Designing a minibinder for an HTH hxlR-type protein

The target is an HTH hxlR-type domain-containing protein from Bacteroidota: MCEADLNCKEKIRAIHDTMDVLSGKWKVSIIACLCFQGMRFSELLREVEGISGRMLSRELKDLEMNKLIERTVVDTKPVSVFYKITPYGASLKELTDVIAEWGIKHRAVITEDFNKVSV

The starting design is a 72-residue minibinder: SLEAPRRRFRSGLRMWSRARDELRAALREYDRKGGNASPELVERIFRLARIVLIGMYIMFAARAETVRERNQ

Predicted complex (target, then binder):
Amino acid sequence: MCEADLNCKEKIRAIHDTMDVLSGKWKVSIIACLCFQGMRFSELLREVEGISGRMLSRELKDLEMNKLIERTVVDTKPVSVFYKITPYGASLKELTDVIAEWGIKHRAVITEDFNKVSV
Amino acid sequence: SLEAPRRRFRSGLRMWSRARDELRAALREYDRKGGNASPELVERIFRLARIVLIGMYIMFAARAETVRERNQ
């Protein structure tokens, strides 16, 4: 078996792992909200359309255990709890930027060939 | 207005959810084949993985727009 076949199997296993970490429909929505600003529980409850408070609490605990978000206690009156994305969690956004940038580069390459032929 | 970016967010979520379900089914089939997976199945897995990422990108981009519009 060549190394290309082994590399393919490892990539497919990694896709499995990614899908397991992002189980359910709520985790990606929560991550998307937190990528751009930290939020209180009540703010997330409003921002993540359709989620219940019980489900939000469970999903946040899972995401924290997986180190994708962090929970921060802030000295306010009364004490506030904020959730924010970790650098590891933010890497999911960076991953999507990579595929978008590749697509932009690909279109530029194909358009450049048309321009060479058409000129 | 926040309606357009929220609509795009929901669209991205629907794309992600559908592709995710299909990807999980394809990955289970790959596991059942135990090394005998067809090239077509492997190709489908990577195509679905790309669609999952595109759906996520749409959600992130829509969320960024929502935040920007709220800060204006």

The site is mostly helical and largely nonpolar. Binder helix 1 lies along target I12, I15, M19 and V28. Helix 2 shares part of that surface and also covers target A32, F36, L95, T96 and I99. Binder arginines form salt bridges with target E47 and E49.

Every structure and binding effect described here is computed, not measured. Each variant mutates the working design, the best binder so far, and is compared with it.

What does W16→F do in binder helix 1?

Result: Predicted affinity is higher, and the mutation enters the working design. Tryptophan rests against target K25 and V28, whereas phenylalanine meets L22 and V28. The smaller, wholly nonpolar ring may fit these aliphatic side chains better, although binder F46 loses contact with target C8 and K11.

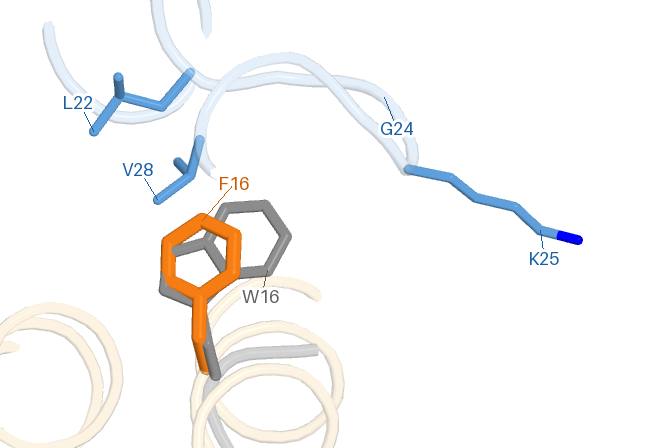
W16→F beside target L22, K25 and V28, with the old side chain gray, the new one orange and target residues blue. Each close-up shows one of several predicted models, with close polar atoms joined by dashes; a bond that most other predictions lack is treated as absent in the text.

How do R50→K and F60→R fare together in helix 2?

Result: The pair is computed to be unfavorable and is dropped. Binder R50 had touched target I99, and F60 had covered target I31, A32, C35, K93 and T96. The variant cannot be placed reliably, so its contacts are unknown. A charge on that mostly nonpolar patch could be costly, but neither mutation is tested alone.

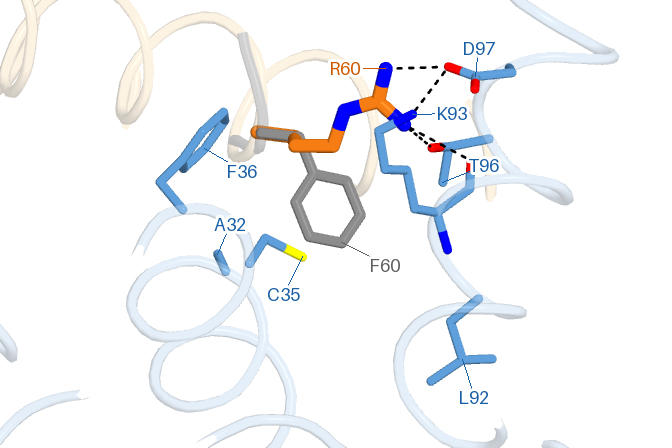
F60→R among target A32, C35, F36, K93 and T96.

Does P5→A, early in helix 1, make a difference?

Result: Predicted affinity is about the same, so proline stays. Neither residue makes lasting contact with the target, which probably explains the indifference.

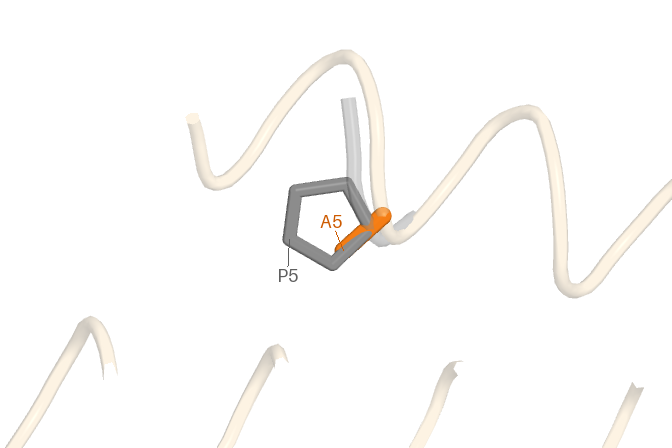
P5→A, with no target residue close enough to be drawn.

What happens with F60→I?

Result: By the model, binding is about as likely, and F60 remains. Isoleucine keeps target A32, C35 and K93, gives up I31 and T96, and reaches F36. A branched hydrocarbon can apparently stand in for the ring.

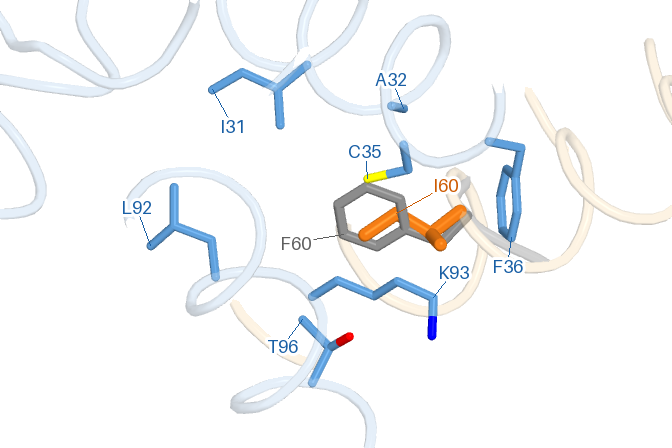
F60→I near target I31, A32, C35, F36, K93 and T96.

What about D31→F in helix 1 with V67→L in helix 2?

Result: The combination is computed to be neutral and is not kept. Binder D31 only grazes target H16, while phenylalanine lies against target I12, R13 and H16. Leucine meets target F36 as valine did, and binder F60 loses target C35. Broader contact need not bring a net gain.

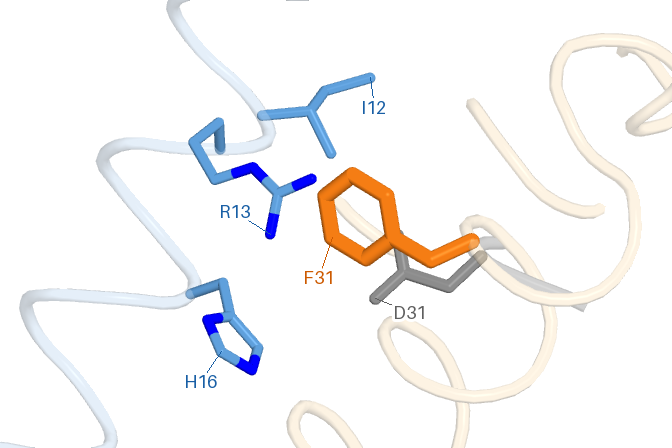
D31→F beside target I12, R13 and H16.

How does the design respond to L13→G in helix 1?

Result: Predicted affinity is far lower, and leucine is retained. Binder L13 only brushes target K25 and S29, and the variant has no dependable modelled position, so contacts do not explain the loss. Glycine may destabilize the helix or remove support within the binder.

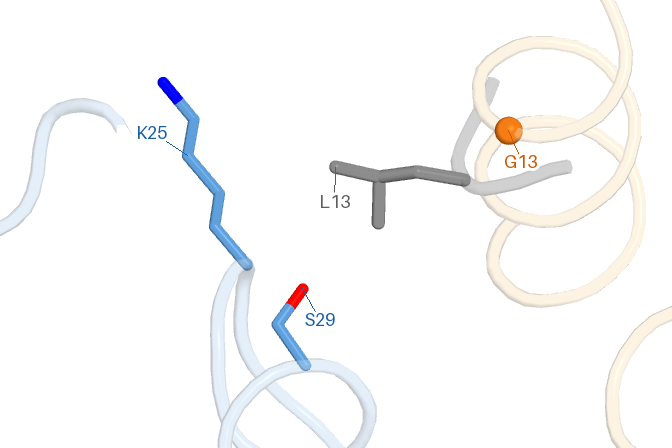
L13→G near target K25 and S29, with the variant laid onto the earlier design's pose.

What follows from R24→E in helix 1 together with F60→E?

Result: This variant is less likely to bind, by the model, and is set aside. Binder R24 had touched target M19 and formed a salt bridge with target D20; glutamate merely skims M19 and S23. Binder E60 touches target F36 and K93 and hydrogen-bonds to T96, but leaves I31, A32 and C35. Either the lost bridge or a charge on the nonpolar patch could be responsible.

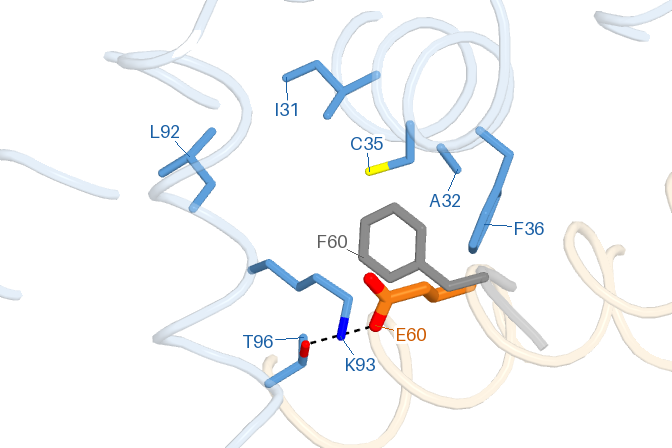
F60→E among target I31, A32, C35, F36, K93 and T96.

What is the effect of Y57→A in helix 2?

Result: The mutation is computed to be favorable and joins F16 in the working design. Tyrosine contacts target T96 and A100, while alanine keeps only T96. Elsewhere, binder V42 gains target I12, binder F46 regains target K11, and binder R24 hydrogen-bonds to the backbone of target M19. Removing the bulky ring may let the helices settle more closely.

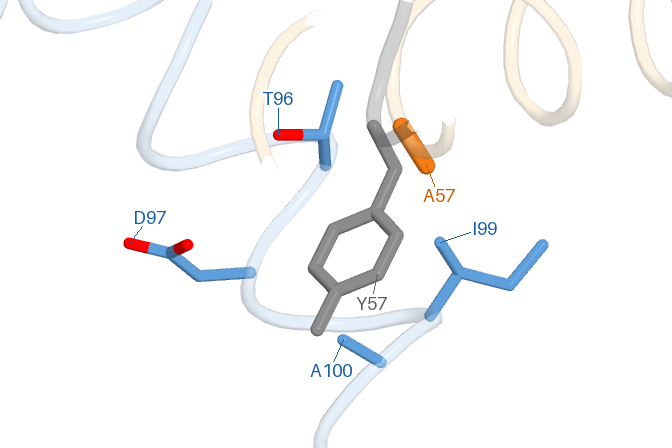
Y57→A beside target T96, I99 and A100.

Does E43→D in helix 2 matter?

Result: Predicted affinity hardly moves, and E43 stays. Glutamate has only a glancing contact with target M1, and the shorter aspartate has no steady partner, suggesting a peripheral position.

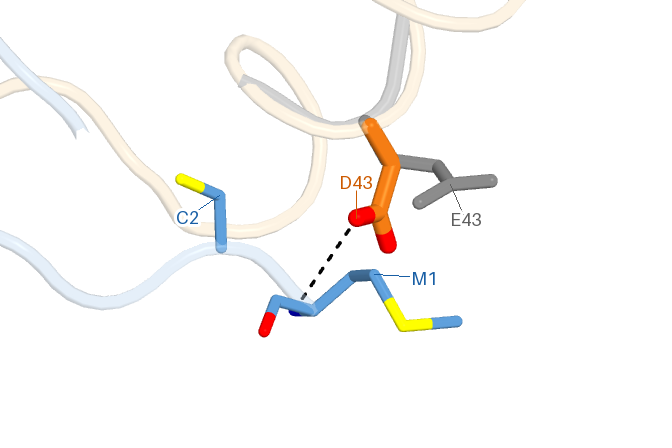
E43→D near target M1 and C2.

How does I54→K fare in the same helix?

Result: Predicted affinity is lower, so isoleucine remains. It sits against target I99, whereas lysine finds no lasting contact. Losing that hydrophobic pairing is the likely cost.

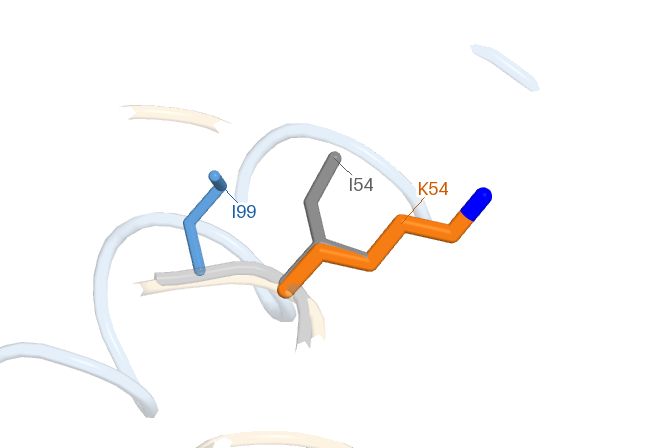
I54→K beside target I99.

What does V42→I, also in helix 2, change?

Result: It is computed to be neutral and is not adopted. Both side chains touch target I12, so the extra carbon seems to fit without adding anything useful.

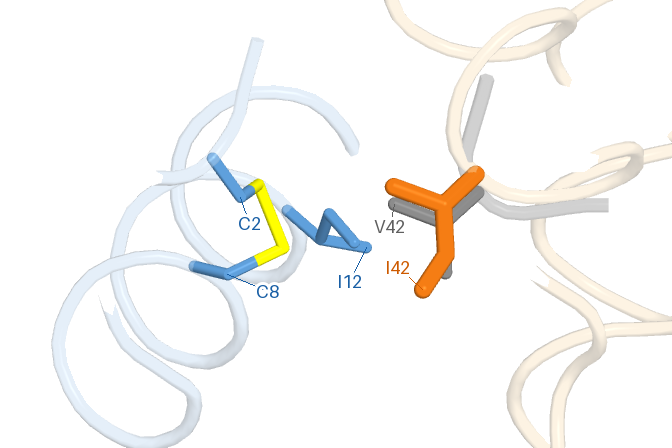
V42→I near target C2, C8 and I12.

What happens when R24→V is paired with R70→E, near the end of helix 2?

Result: Modelled binding is essentially unchanged, and both arginines stay for now. Valine loses the salt bridge to target D20 and the hydrogen bond to the M19 backbone. Binder E70 puts a like charge near target E47, where R70 had formed a bridge. Binder R6 now pairs with E47, which may compensate.

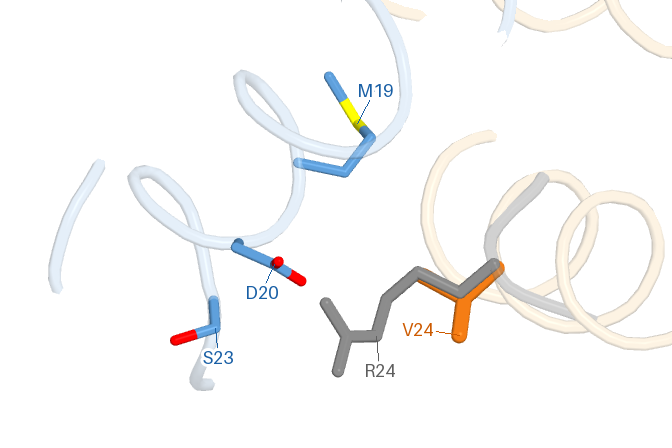
R24→V beside target M19, D20 and S23.

How do F46→E and R63→Q act together in helix 2?

Result: They are computed to be unfavorable and are discarded. Binder F46 spans target C2, C8, K11, I12 and I15, and glutamate holds none of them. Binder Q63 keeps target C33 and F36, with a hydrogen bond to E47 replacing the salt bridge. Losing the ring looks like the greater disruption, but the two effects are not separated.

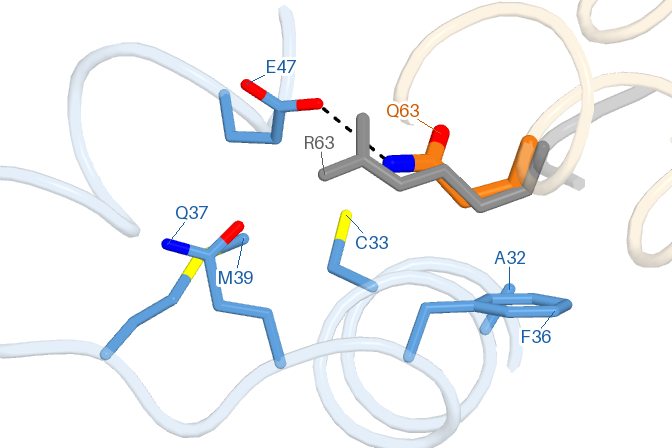
R63→Q among target C33, F36 and E47.

What comes of R10→N in helix 1?

Result: The variant is about as likely to bind, by the model, and R10 is kept. The salt bridge with target E49 fades to a faint contact from asparagine. Binder R6 takes up the bridge, perhaps again offsetting a loss.

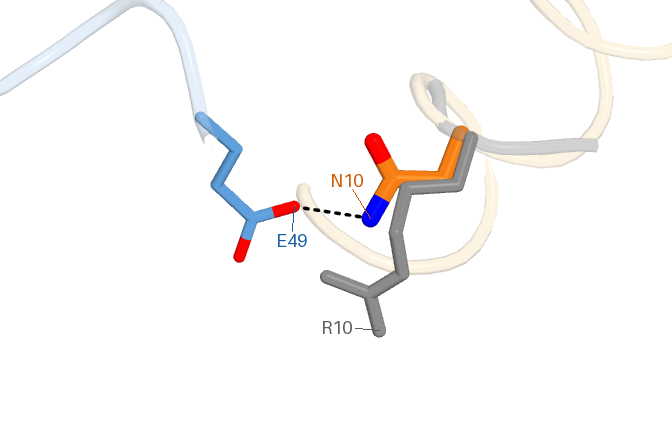
R10→N beside target E49.

What does L53→D do in helix 2?

Result: Binding becomes less likely, by the model, so L53 stays. Leucine nestles against target L95 and T96, which aspartate scarcely reaches, and binder F60 also loses target I31. A short, charged side chain probably sheds water here with little in return.

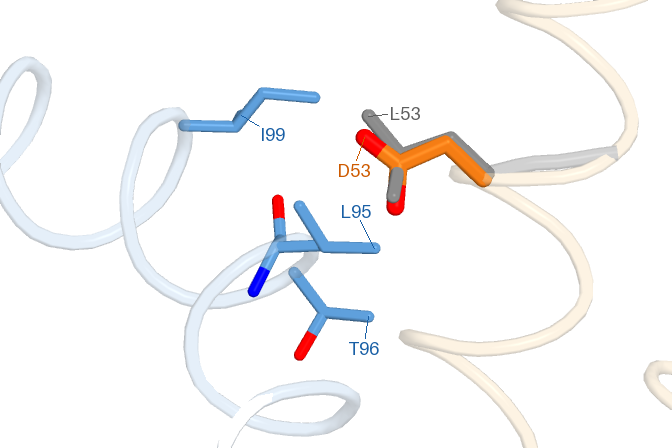
L53→D near target L95, T96 and I99.

How do R20→A and R24→V fare together in helix 1?

Result: Predicted affinity is higher, and both are carried forward. Binder R20 had hydrogen-bonded to the backbone of target L22 and G24, and binder R24 to that of target M19, besides bridging to target D20. Their replacements only brush M19, with valine also skimming target S23. Meanwhile, binder L27 gains target M19, binder I45 gains target I12, and binder D31 hydrogen-bonds to target H16, though some other contacts lapse.

Long, charged side chains cost energy to immobilize and strip of water, so smaller ones may seat the helix more easily. Neither mutation earns sole credit, since the earlier R24→V also had a partner.

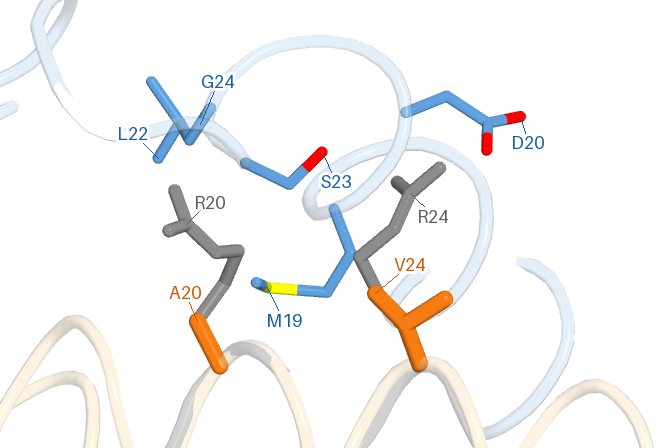
R20→A and R24→V beside target M19, D20, L22, S23 and G24.

What is the effect of R6→K in helix 1 with L53→F?

Result: Computed affinity stays about level, and neither is adopted. Lysine loses arginine's marginal contact with target E49. Phenylalanine meets target L95, T96 and I99, just as leucine does in the working design, suggesting room for either hydrophobic shape.

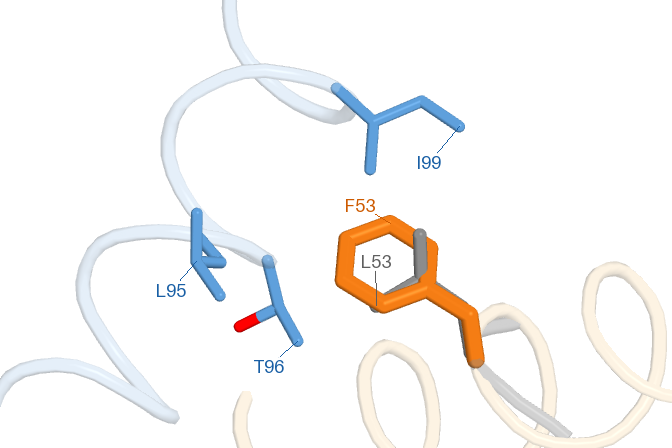
L53→F near target L95, T96 and I99.

The best design overall carries W16→F, R20→A, R24→V and Y57→A. Its predicted affinity is far higher than the starting design's, and its interface is modelled with confidence.

Its sequence is: SLEAPRRRFRSGLRMFSRAADELVAALREYDRKGGNASPELVERIFRLARIVLIGMAIMFAARAETVRERNQ

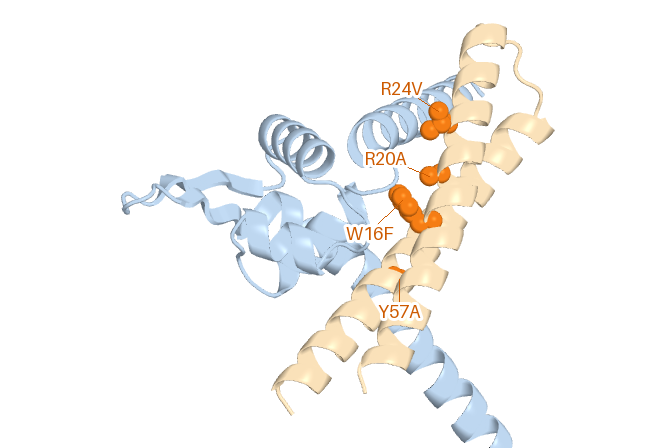
The final complex, with the target pale blue, the binder pale orange and side chains that differ from the start as orange spheres.

For this target, the predictions favor a broad hydrophobic face. Binder F16 meets target V28 and is preferred to tryptophan, while binder F46 covers the patch around target I12 and I15. Binder positions 53 and 54 suit nonpolar side chains near target L95 and I99, with leucine or phenylalanine serving at 53. Binder position 60 accepts phenylalanine or isoleucine against target A32 and K93.

Smaller residues are favored at binder position 57 and, as a pair, at 20 and 24. The salt bridges from binder R10 and R70 appear replaceable, at least with R6 available to take over. The predictions argue against glycine at binder position 13, aspartate at 53 and lysine at 54, and, on the weaker evidence of paired mutations, against charge at 46 or 60.